Student: The target is an Hpt domain-containing protein from Roseobacteraceae, possibly just one domain of it: MIDWNRVKILRTELGAENFADVVGLFLDEMETELPKLPHADTQSELVDLLHFLKGGALNLGFAEFSELCRDGETKATGHGPQDVNIRQIVASYHQSRACFVDGLDKIDTD

The starting binder is a nanobody, numbered sequentially along its chain: QVQLQESGGGLVQAGGSLRLSCAASGYRGRFFNMGWYRQAPGKEREFVAAIDIVGITNYADSVKGRFTISRDNAKNTVYLQMNSLKPEDTAVYYCAASDDYEDDFEYWGQGTQVTVSS

Predicted complex (target, then binder):
Amino acid sequence: MIDWNRVKILRTELGAENFADVVGLFLDEMETELPKLPHADTQSELVDLLHFLKGGALNLGFAEFSELCRDGETKATGHGPQDVNIRQIVASYHQSRACFVDGLDKIDTD
Amino acid sequence: QVQLQESGGGLVQAGGSLRLSCAASGYRGRFFNMGWYRQAPGKEREFVAAIDIVGITNYADSVKGRFTISRDNAKNTVYLQMNSLKPEDTAVYYCAASDDYEDDFEYWGQGTQVTVSS
Repeated sequence: MIDWNRVKILRTELGAENFADVVGLFLDEMETELPKLPHADTQSELVDLLHFLKGGALNLGFAEFSELCRDGETKATGHGPQDVNIRQIVASYHQSRACFVDGLDKIDTD
Repeated sequence: QVQLQESGGGLVQAGGSLRLSCAASGYRGRFFNMGWYRQAPGKEREFVAAIDIVGITNYADSVKGRFTISRDNAKNTVYLQMNSLKPEDTAVYYCAASDDYEDDFEYWGQGTQVTVSS
């Protein structure tokens, strides 16, 4: 679900203080945009949203959620927006976020 | 739709200065990386400078000490201050942006011409 090796590499590259700020920024950005998925009116809007969420997910190591966003982007582009499982994507985000927050606490105490 | 729009290019004499700007629109957050590339006629596109979301910069050796990259995170805008320009700096300058740490630059502008005459 979470690629913890990527998370640790990012933390090392940014430093502990910058990492916390950047994590907060990406979580806030994804949580601002995620609720828009069910309401995307056009193929272009849906593709844009999924592409954006994929990028934020990759930065935070949300490997499973990122793959669902990529698959959804491909389906929306090739087959149309009706083939995208929006509920699965939204559910995967919330599961990933919970796992990520729990895992960060353990990393910080180690 | 993400769009990057460069401005500030033009004709300048050797030793002169130019300041390039690149404004992004249509992106839903802040880019992780922003930067500049250039391509002279008959040459491959080459890296010039980049700046990340926390302000860490990287420069090509050929411009280090003469060019300064900066960004306004609130506006998703990147700047390139070019000083002590040389004829070999003549190129089309492209703005570039990336939405994550590990991927290469994904978003590109149309380019702005910089011409340095002797």

Where does it sit?

Tutor: On a helical face of the target, with hydrophobic residues such as Leu10, Phe26 and Phe52 among polar ones such as Glu33, His51 and Asn59. All structures and binding effects here are model predictions, and experiments might disagree. Each design is built on and compared with the best so far, the incumbent.

Student: In the binder, CDR1 Gly29 grazes target Glu29 and Phe52, while CDR3 Tyr101 rests on target Leu10 and hydrogen-bonds to Asn59 through its backbone. What happens to binding with G29K/Y101F?

Tutor: Predicted binding decreases, and no reliable pose emerges. Lysine may crowd a loop that needs glycine's flexibility, but the substitutions aren't separated here.

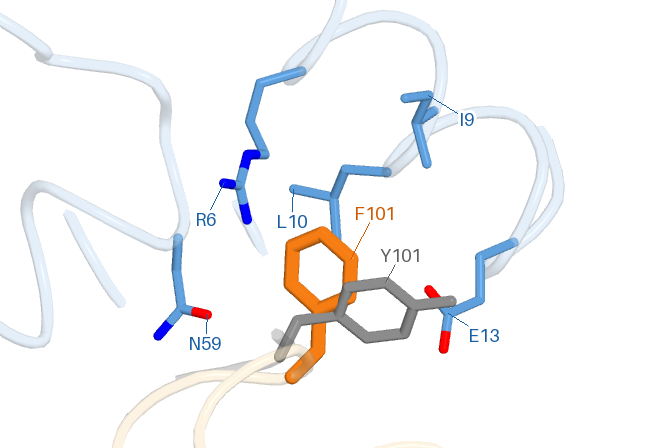
Y101F near target Arg6, Leu10 and Asn59, with the old side chain gray, the new one orange and target residues blue. Only one of the repeated predictions is pictured each time, with dashes for its possible hydrogen bonds; the text goes by what most predictions agree on, which may be fewer bonds.

Student: The binder's CDR1 Arg28 lies against target Glu33, Leu49 and Phe52, near Lys36, and forms salt bridges with Glu33 and Glu45. Would R28K mature affinity?

Tutor: No, it erodes predicted affinity and leaves the pose uncertain. The charge is kept, so arginine's reach and flat, hydrogen-bonding guanidinium group probably matter.

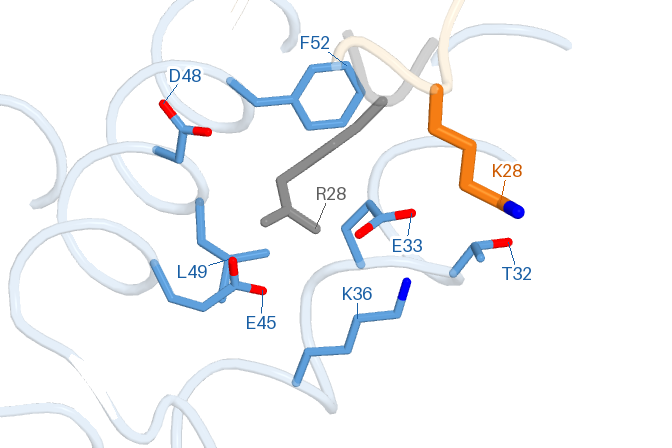
R28K overlaid on the earlier pose, near target Glu33, Glu45 and Phe52.

Student: Binder Val54, in CDR2, touches target Leu14 and Asn18. Would V54F/Y101S, which also removes the ring beside Leu10, be a step backward?

Tutor: Yes, modelled binding worsens, with no convincing placement. Phenylalanine could be too bulky for valine's spot, though serine's share is unknown.

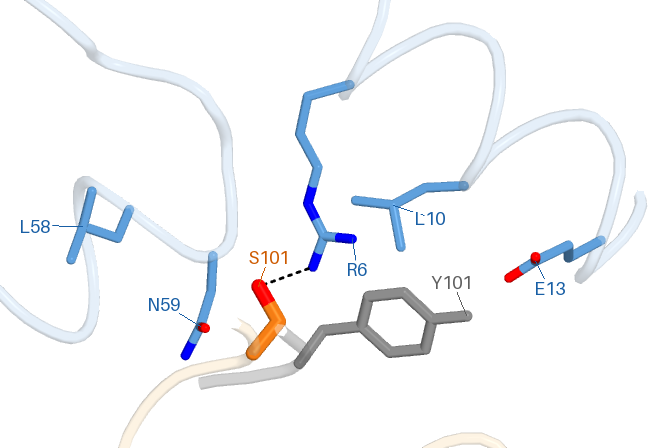
Y101S near target Arg6, Leu10 and Asn59.

Student: Binder Tyr27 in CDR1 leans on target Phe52, and Tyr107 in CDR3 hydrogen-bonds to target His51. Where does Y27P/Y107I stand?

Tutor: Behind the incumbent in the predictions, without a settled pose. Proline restricts the backbone and isoleucine's side chain cannot hydrogen-bond; either might be responsible.

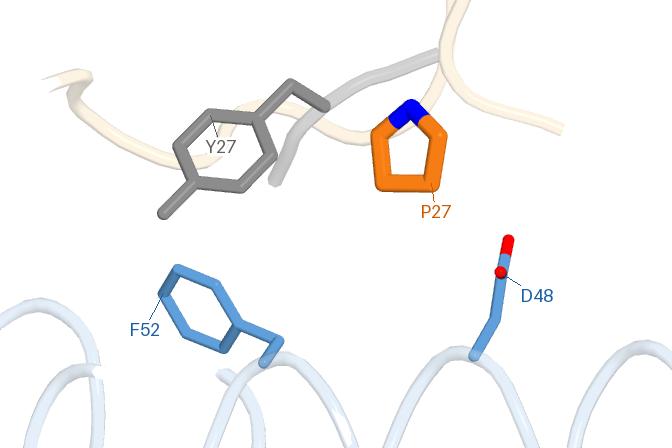
Y27P overlaid on the earlier pose, near target Asp48 and Phe52.

Student: R28L/Y107N replaces the binder's salt-bridging arginine and its tyrosine at target His51. Is it worth synthesizing for tighter binding?

Tutor: No, it is expected to bind worse, and its position is unresolved. Leucine cannot pair with the target's glutamates, a plausible cost, although Asn107 may contribute.

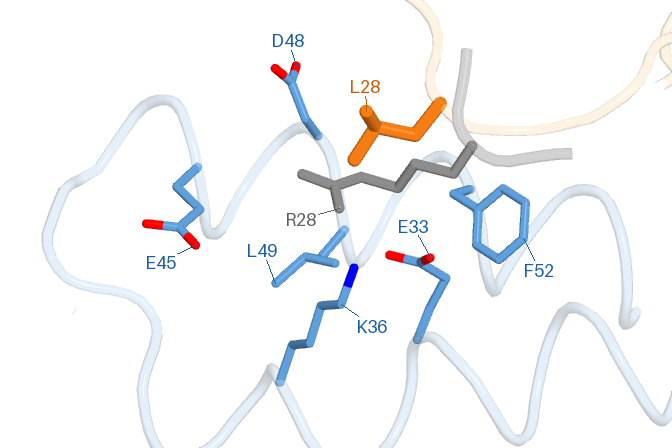
R28L near target Glu33, Glu45, Leu49 and Phe52.

Student: Suppose I introduce Y27D/Y101E, replacing the binder's rings at target Phe52 and Leu10. What happens?

Tutor: Computed binding falls, and no dependable pose remains. Both substitutions put negative charge beside hydrophobic residues, where shedding water may be costly.

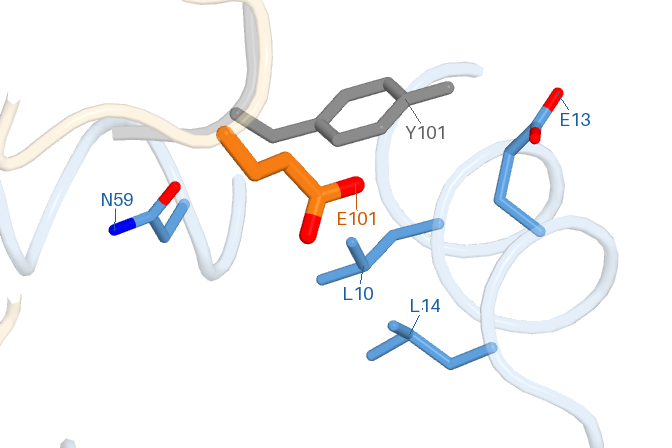
Y101E overlaid on the earlier pose, near target Leu10, Glu13 and Asn59.

Student: Binder Ile53 in CDR2 contacts target Leu25, and Asp100 in CDR3 contacts target Leu58. Is I53D/D100E affinity-maturing?

Tutor: No, predicted affinity drops, with no clear docking arrangement. Aspartate against a leucine looks harsher than lengthening an existing acid, but neither change is isolated.

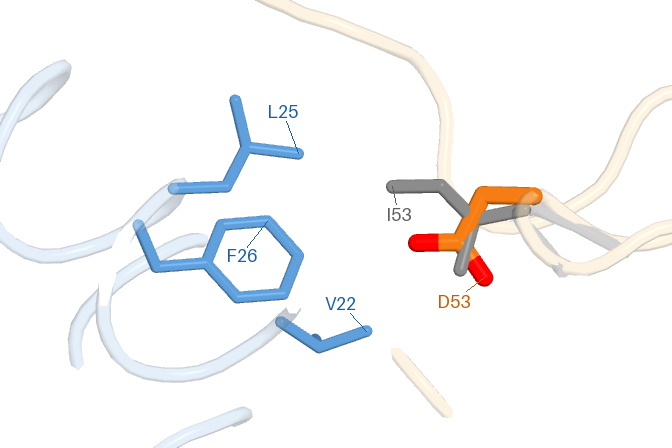
I53D overlaid on the earlier pose, near target Val22, Leu25 and Phe26.

Student: The binder's CDR3 Asp99 makes a backbone hydrogen bond to target Asn59. Would D99I set us back?

Tutor: No, the prediction is more like standing still, so we keep Asp99. Ile99 retains the bond and adds packing on target His51 and Gly55. Elsewhere, binder Asp100 gains a salt bridge to target Arg6, while binder Glu106 loses its hydrogen bond to His51, among other shifts. The gains and losses may cancel.

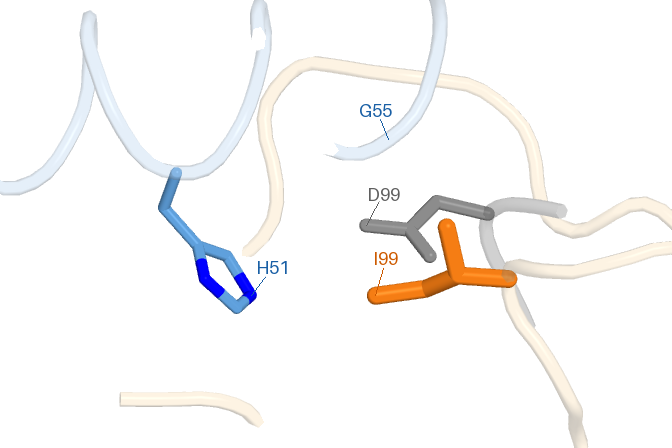
D99I near target His51 and Gly55.

Student: Binder Arg30 in CDR1 lies along target Leu25, with a backbone hydrogen bond to Glu29. CDR3 Glu106 hydrogen-bonds to target His51. How does R30L/E106D compare?

Tutor: It trails the incumbent in modelled binding and lacks a credible pose. Leucine may suit the acidic neighborhood of Glu29 poorly, but the pair leaves the cause open.

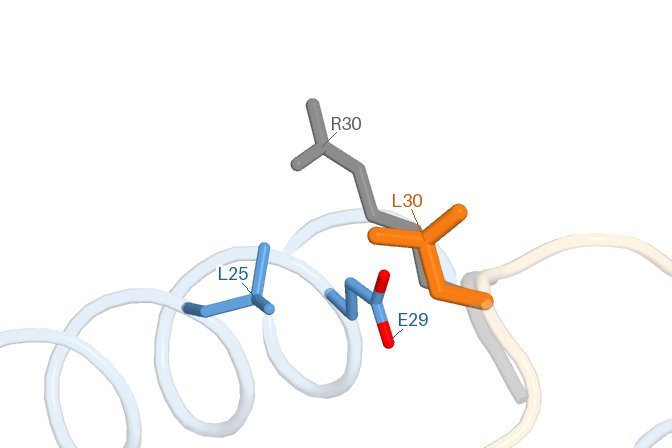
R30L near target Leu25 and Glu29.

Student: The binder's CDR1 Phe32 nestles against target Leu10, Phe26 and Asn59. Is F32D worth making?

Tutor: No, weaker binding is predicted, with no firm placement. A small charged group probably cannot replace a ring in this largely hydrophobic pocket.

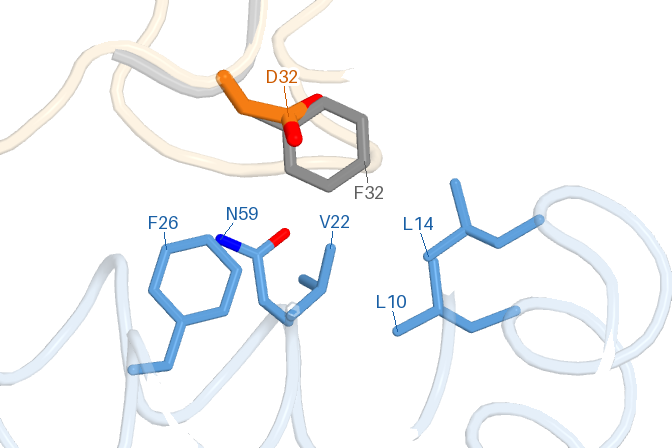
F32D overlaid on the earlier pose, near target Leu10, Phe26 and Asn59.

Student: What happens if I introduce R28E, at the binder arginine that bridges target Glu33 and Glu45?

Tutor: Expected binding decreases, and the pose becomes doubtful. Repulsion from those glutamates likely outweighs any attraction to target Lys36. Since lysine also falls short, the position seems to want arginine specifically.

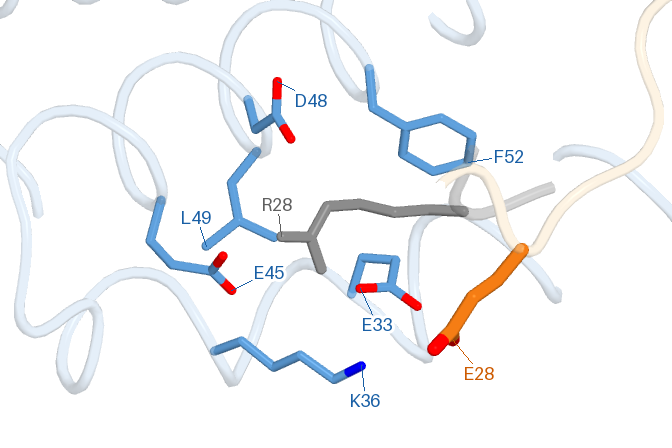
R28E overlaid on the earlier pose, near target Glu33, Lys36 and Glu45.

Student: Y101F/E106D alters the binder's contacts with target Leu10 and His51, respectively. Does it mature affinity?

Tutor: No, predicted affinity stays flat and the incumbent stands. Phe101 packs against target Arg6, Ile9, Leu10 and Asn59 and keeps the backbone bond, while Asp106 has no persistent contact. Tolerance of this pair shifts suspicion toward G29K and R30L in the earlier designs.

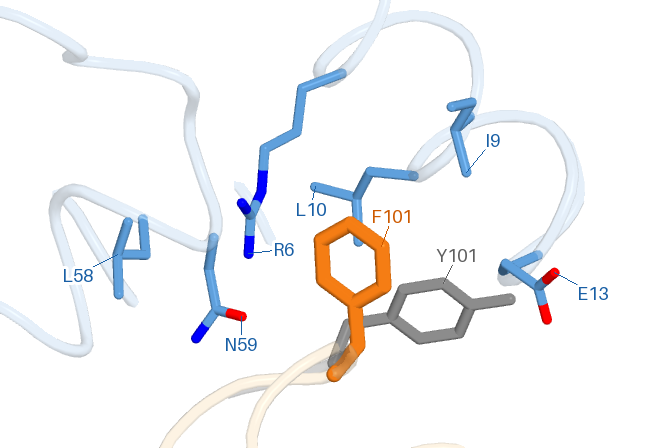
Y101F near target Arg6, Ile9, Leu10 and Asn59.

Student: Would R30Y/Y107D be a step backward? The old binder residues meet target Leu25 and Glu29, and His51, respectively.

Tutor: Yes, computed binding worsens, and no pose is trustworthy. A ring may fit badly at 30, or aspartate may be too short at 107. Tyr107 has only been replaced in pairs, so its importance is uncertain.

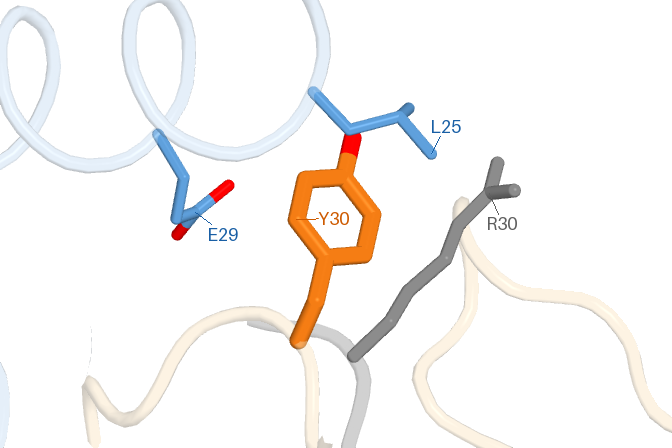
R30Y near target Leu25 and Glu29.

Student: Where does Y27M/F32H stand, changing the binder's ring on target Phe52 and its ring between Leu10 and Phe26?

Tutor: Behind the incumbent, by prediction, with its placement unclear. Histidine may be too polar for the pocket, though methionine could share the blame.

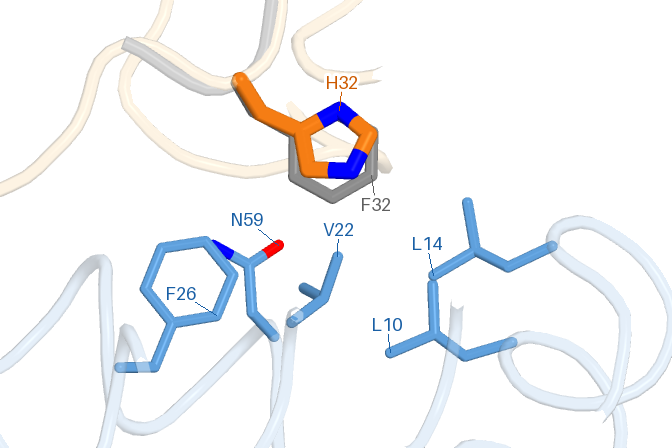
F32H overlaid on the earlier pose, near target Leu10, Phe26 and Asn59.

Student: Is F32T worth synthesizing, replacing only the binder's ring beside target Leu10 and Phe26?

Tutor: No, it probably binds worse, as the model finds no reliable pose. Threonine is uncharged, so together with aspartate it suggests a need for hydrophobic bulk here.

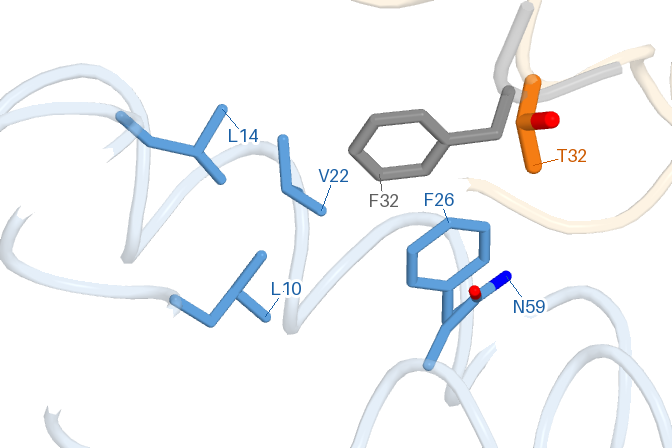
F32T near target Leu10, Phe26 and Asn59.

Student: I'm planning D99Y, where the binder's aspartate offers just its backbone bond to target Asn59. What happens to binding?

Tutor: Predicted binding increases greatly, making this the new incumbent. Tyr99 keeps that bond and packs against target His51 and Phe52. Isoleucine doesn't reach Phe52, so a longer, aromatic side chain is the likely advantage.

The interface also rearranges. Binder Gln1 gains a hydrogen bond to target Ser44, Arg28 meets target Asp48, and Ile53 meets target Phe26. Meanwhile binder Tyr27 leaves Phe52, Tyr101 leaves Leu10, and Glu102 loses its salt bridge to target Arg6.

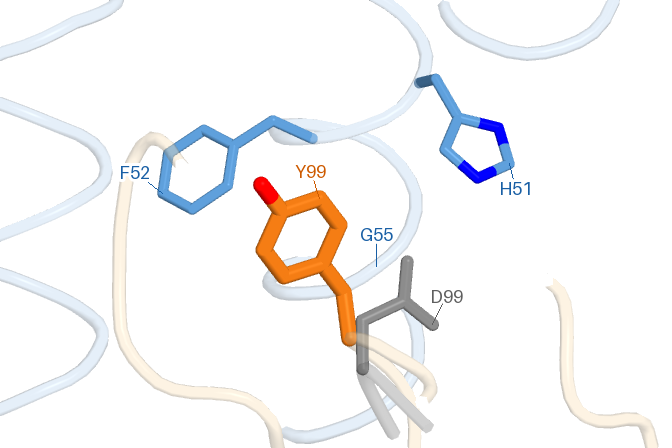
D99Y near target His51, Phe52 and Gly55.

Student: With Tyr99 in place, binder Arg30 still meets target Leu25 and Glu29, and Tyr101 now rests on target Arg6 and Leu58. Would R30S/Y101F mature affinity?

Tutor: No, modelled affinity is about unchanged, so neither substitution is kept. Ser30 gives up Leu25 but hydrogen-bonds to Glu29 through both backbone and side chain. Phe101 contacts target Arg6, Ile9, Leu10 and Asn59, while binder Gln1 loses its bond to Ser44. Position 30 may accept a small polar partner for Glu29, at least in this background.

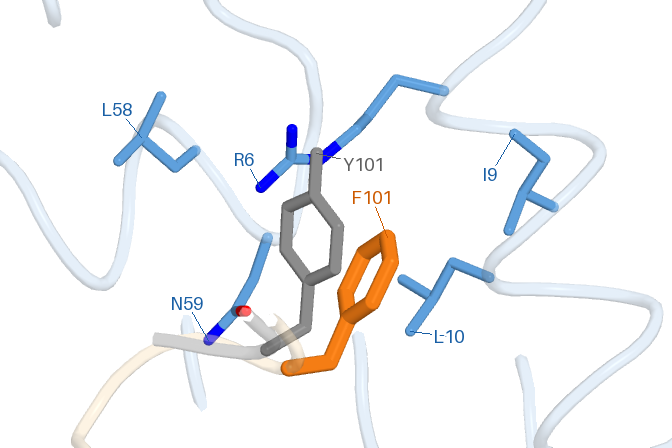
Y101F near target Arg6, Ile9, Leu10 and Asn59.

Student: In the binder's CDR3, Glu102 now only brushes target Leu58, and Glu106 packs and hydrogen-bonds with target His51. Would E102L/E106D be a step backward?

Tutor: No, it is a predicted step forward, and both substitutions enter the incumbent. Leu102 still only brushes Leu58, and Asp106 keeps the same interactions with His51. The contacts don't explain the gain, and neither substitution can be credited alone.

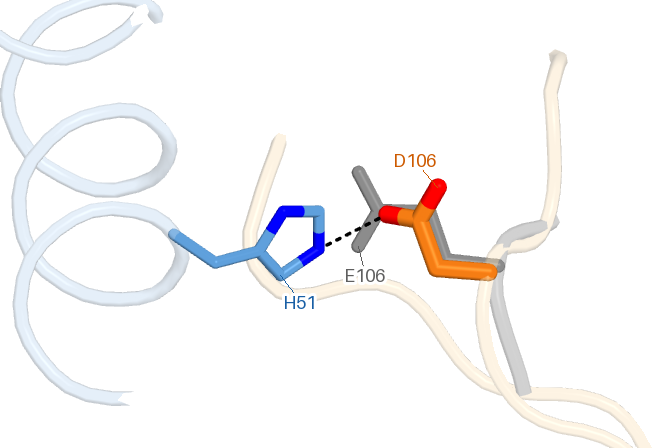
E106D near target His51.

Student: Binder Tyr101 still lies on target Arg6 and Leu58, with its backbone bonded to Asn59. Where does Y101G stand?

Tutor: Level with the incumbent in predicted binding, so Tyr101 stays. Gly101 loses the packing but keeps the backbone bond, and binder Leu102 settles onto Leu58, perhaps compensating. The ring seems dispensable in this background.

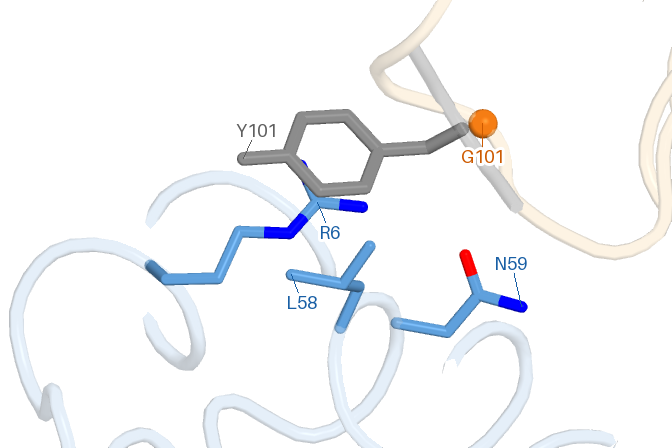
Y101G near target Arg6, Leu58 and Asn59.

Student: Which design is best overall?

Tutor: D99Y/E102L/E106D, which has a confidently modelled interface and is predicted to bind far better than the start: QVQLQESGGGLVQAGGSLRLSCAASGYRGRFFNMGWYRQAPGKEREFVAAIDIVGITNYADSVKGRFTISRDNAKNTVYLQMNSLKPEDTAVYYCAASYDYLDDFDYWGQGTQVTVSS

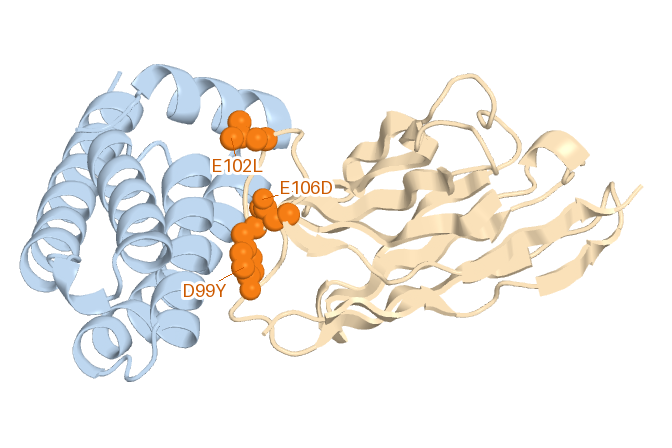
The final complex, with the target pale blue, the binder pale orange and side chains that differ from the start as orange spheres.

Student: So what does this target want from a binder?

Tutor: The predictions favor tyrosine at binder position 99, against target His51 and Phe52, which gives the largest gain. They favor arginine at 28, pairing with target Glu33 and Asp48 in the final pose, and phenylalanine at 32, filling the pocket by target Leu10 and Phe26. Backbone bonds from 99 and 101 to target Asn59 persist in the confident poses, while side chains at 30 and 101 have some latitude.

Leu102 and Asp106 are favored as a pair. On weaker evidence from paired substitutions, keep Gly29, Tyr27, Tyr107 and the aliphatic residues at 53 and 54. Avoid replacing Arg28, even with lysine, putting small or polar residues at 32, or burying acids against the target's hydrophobic patches.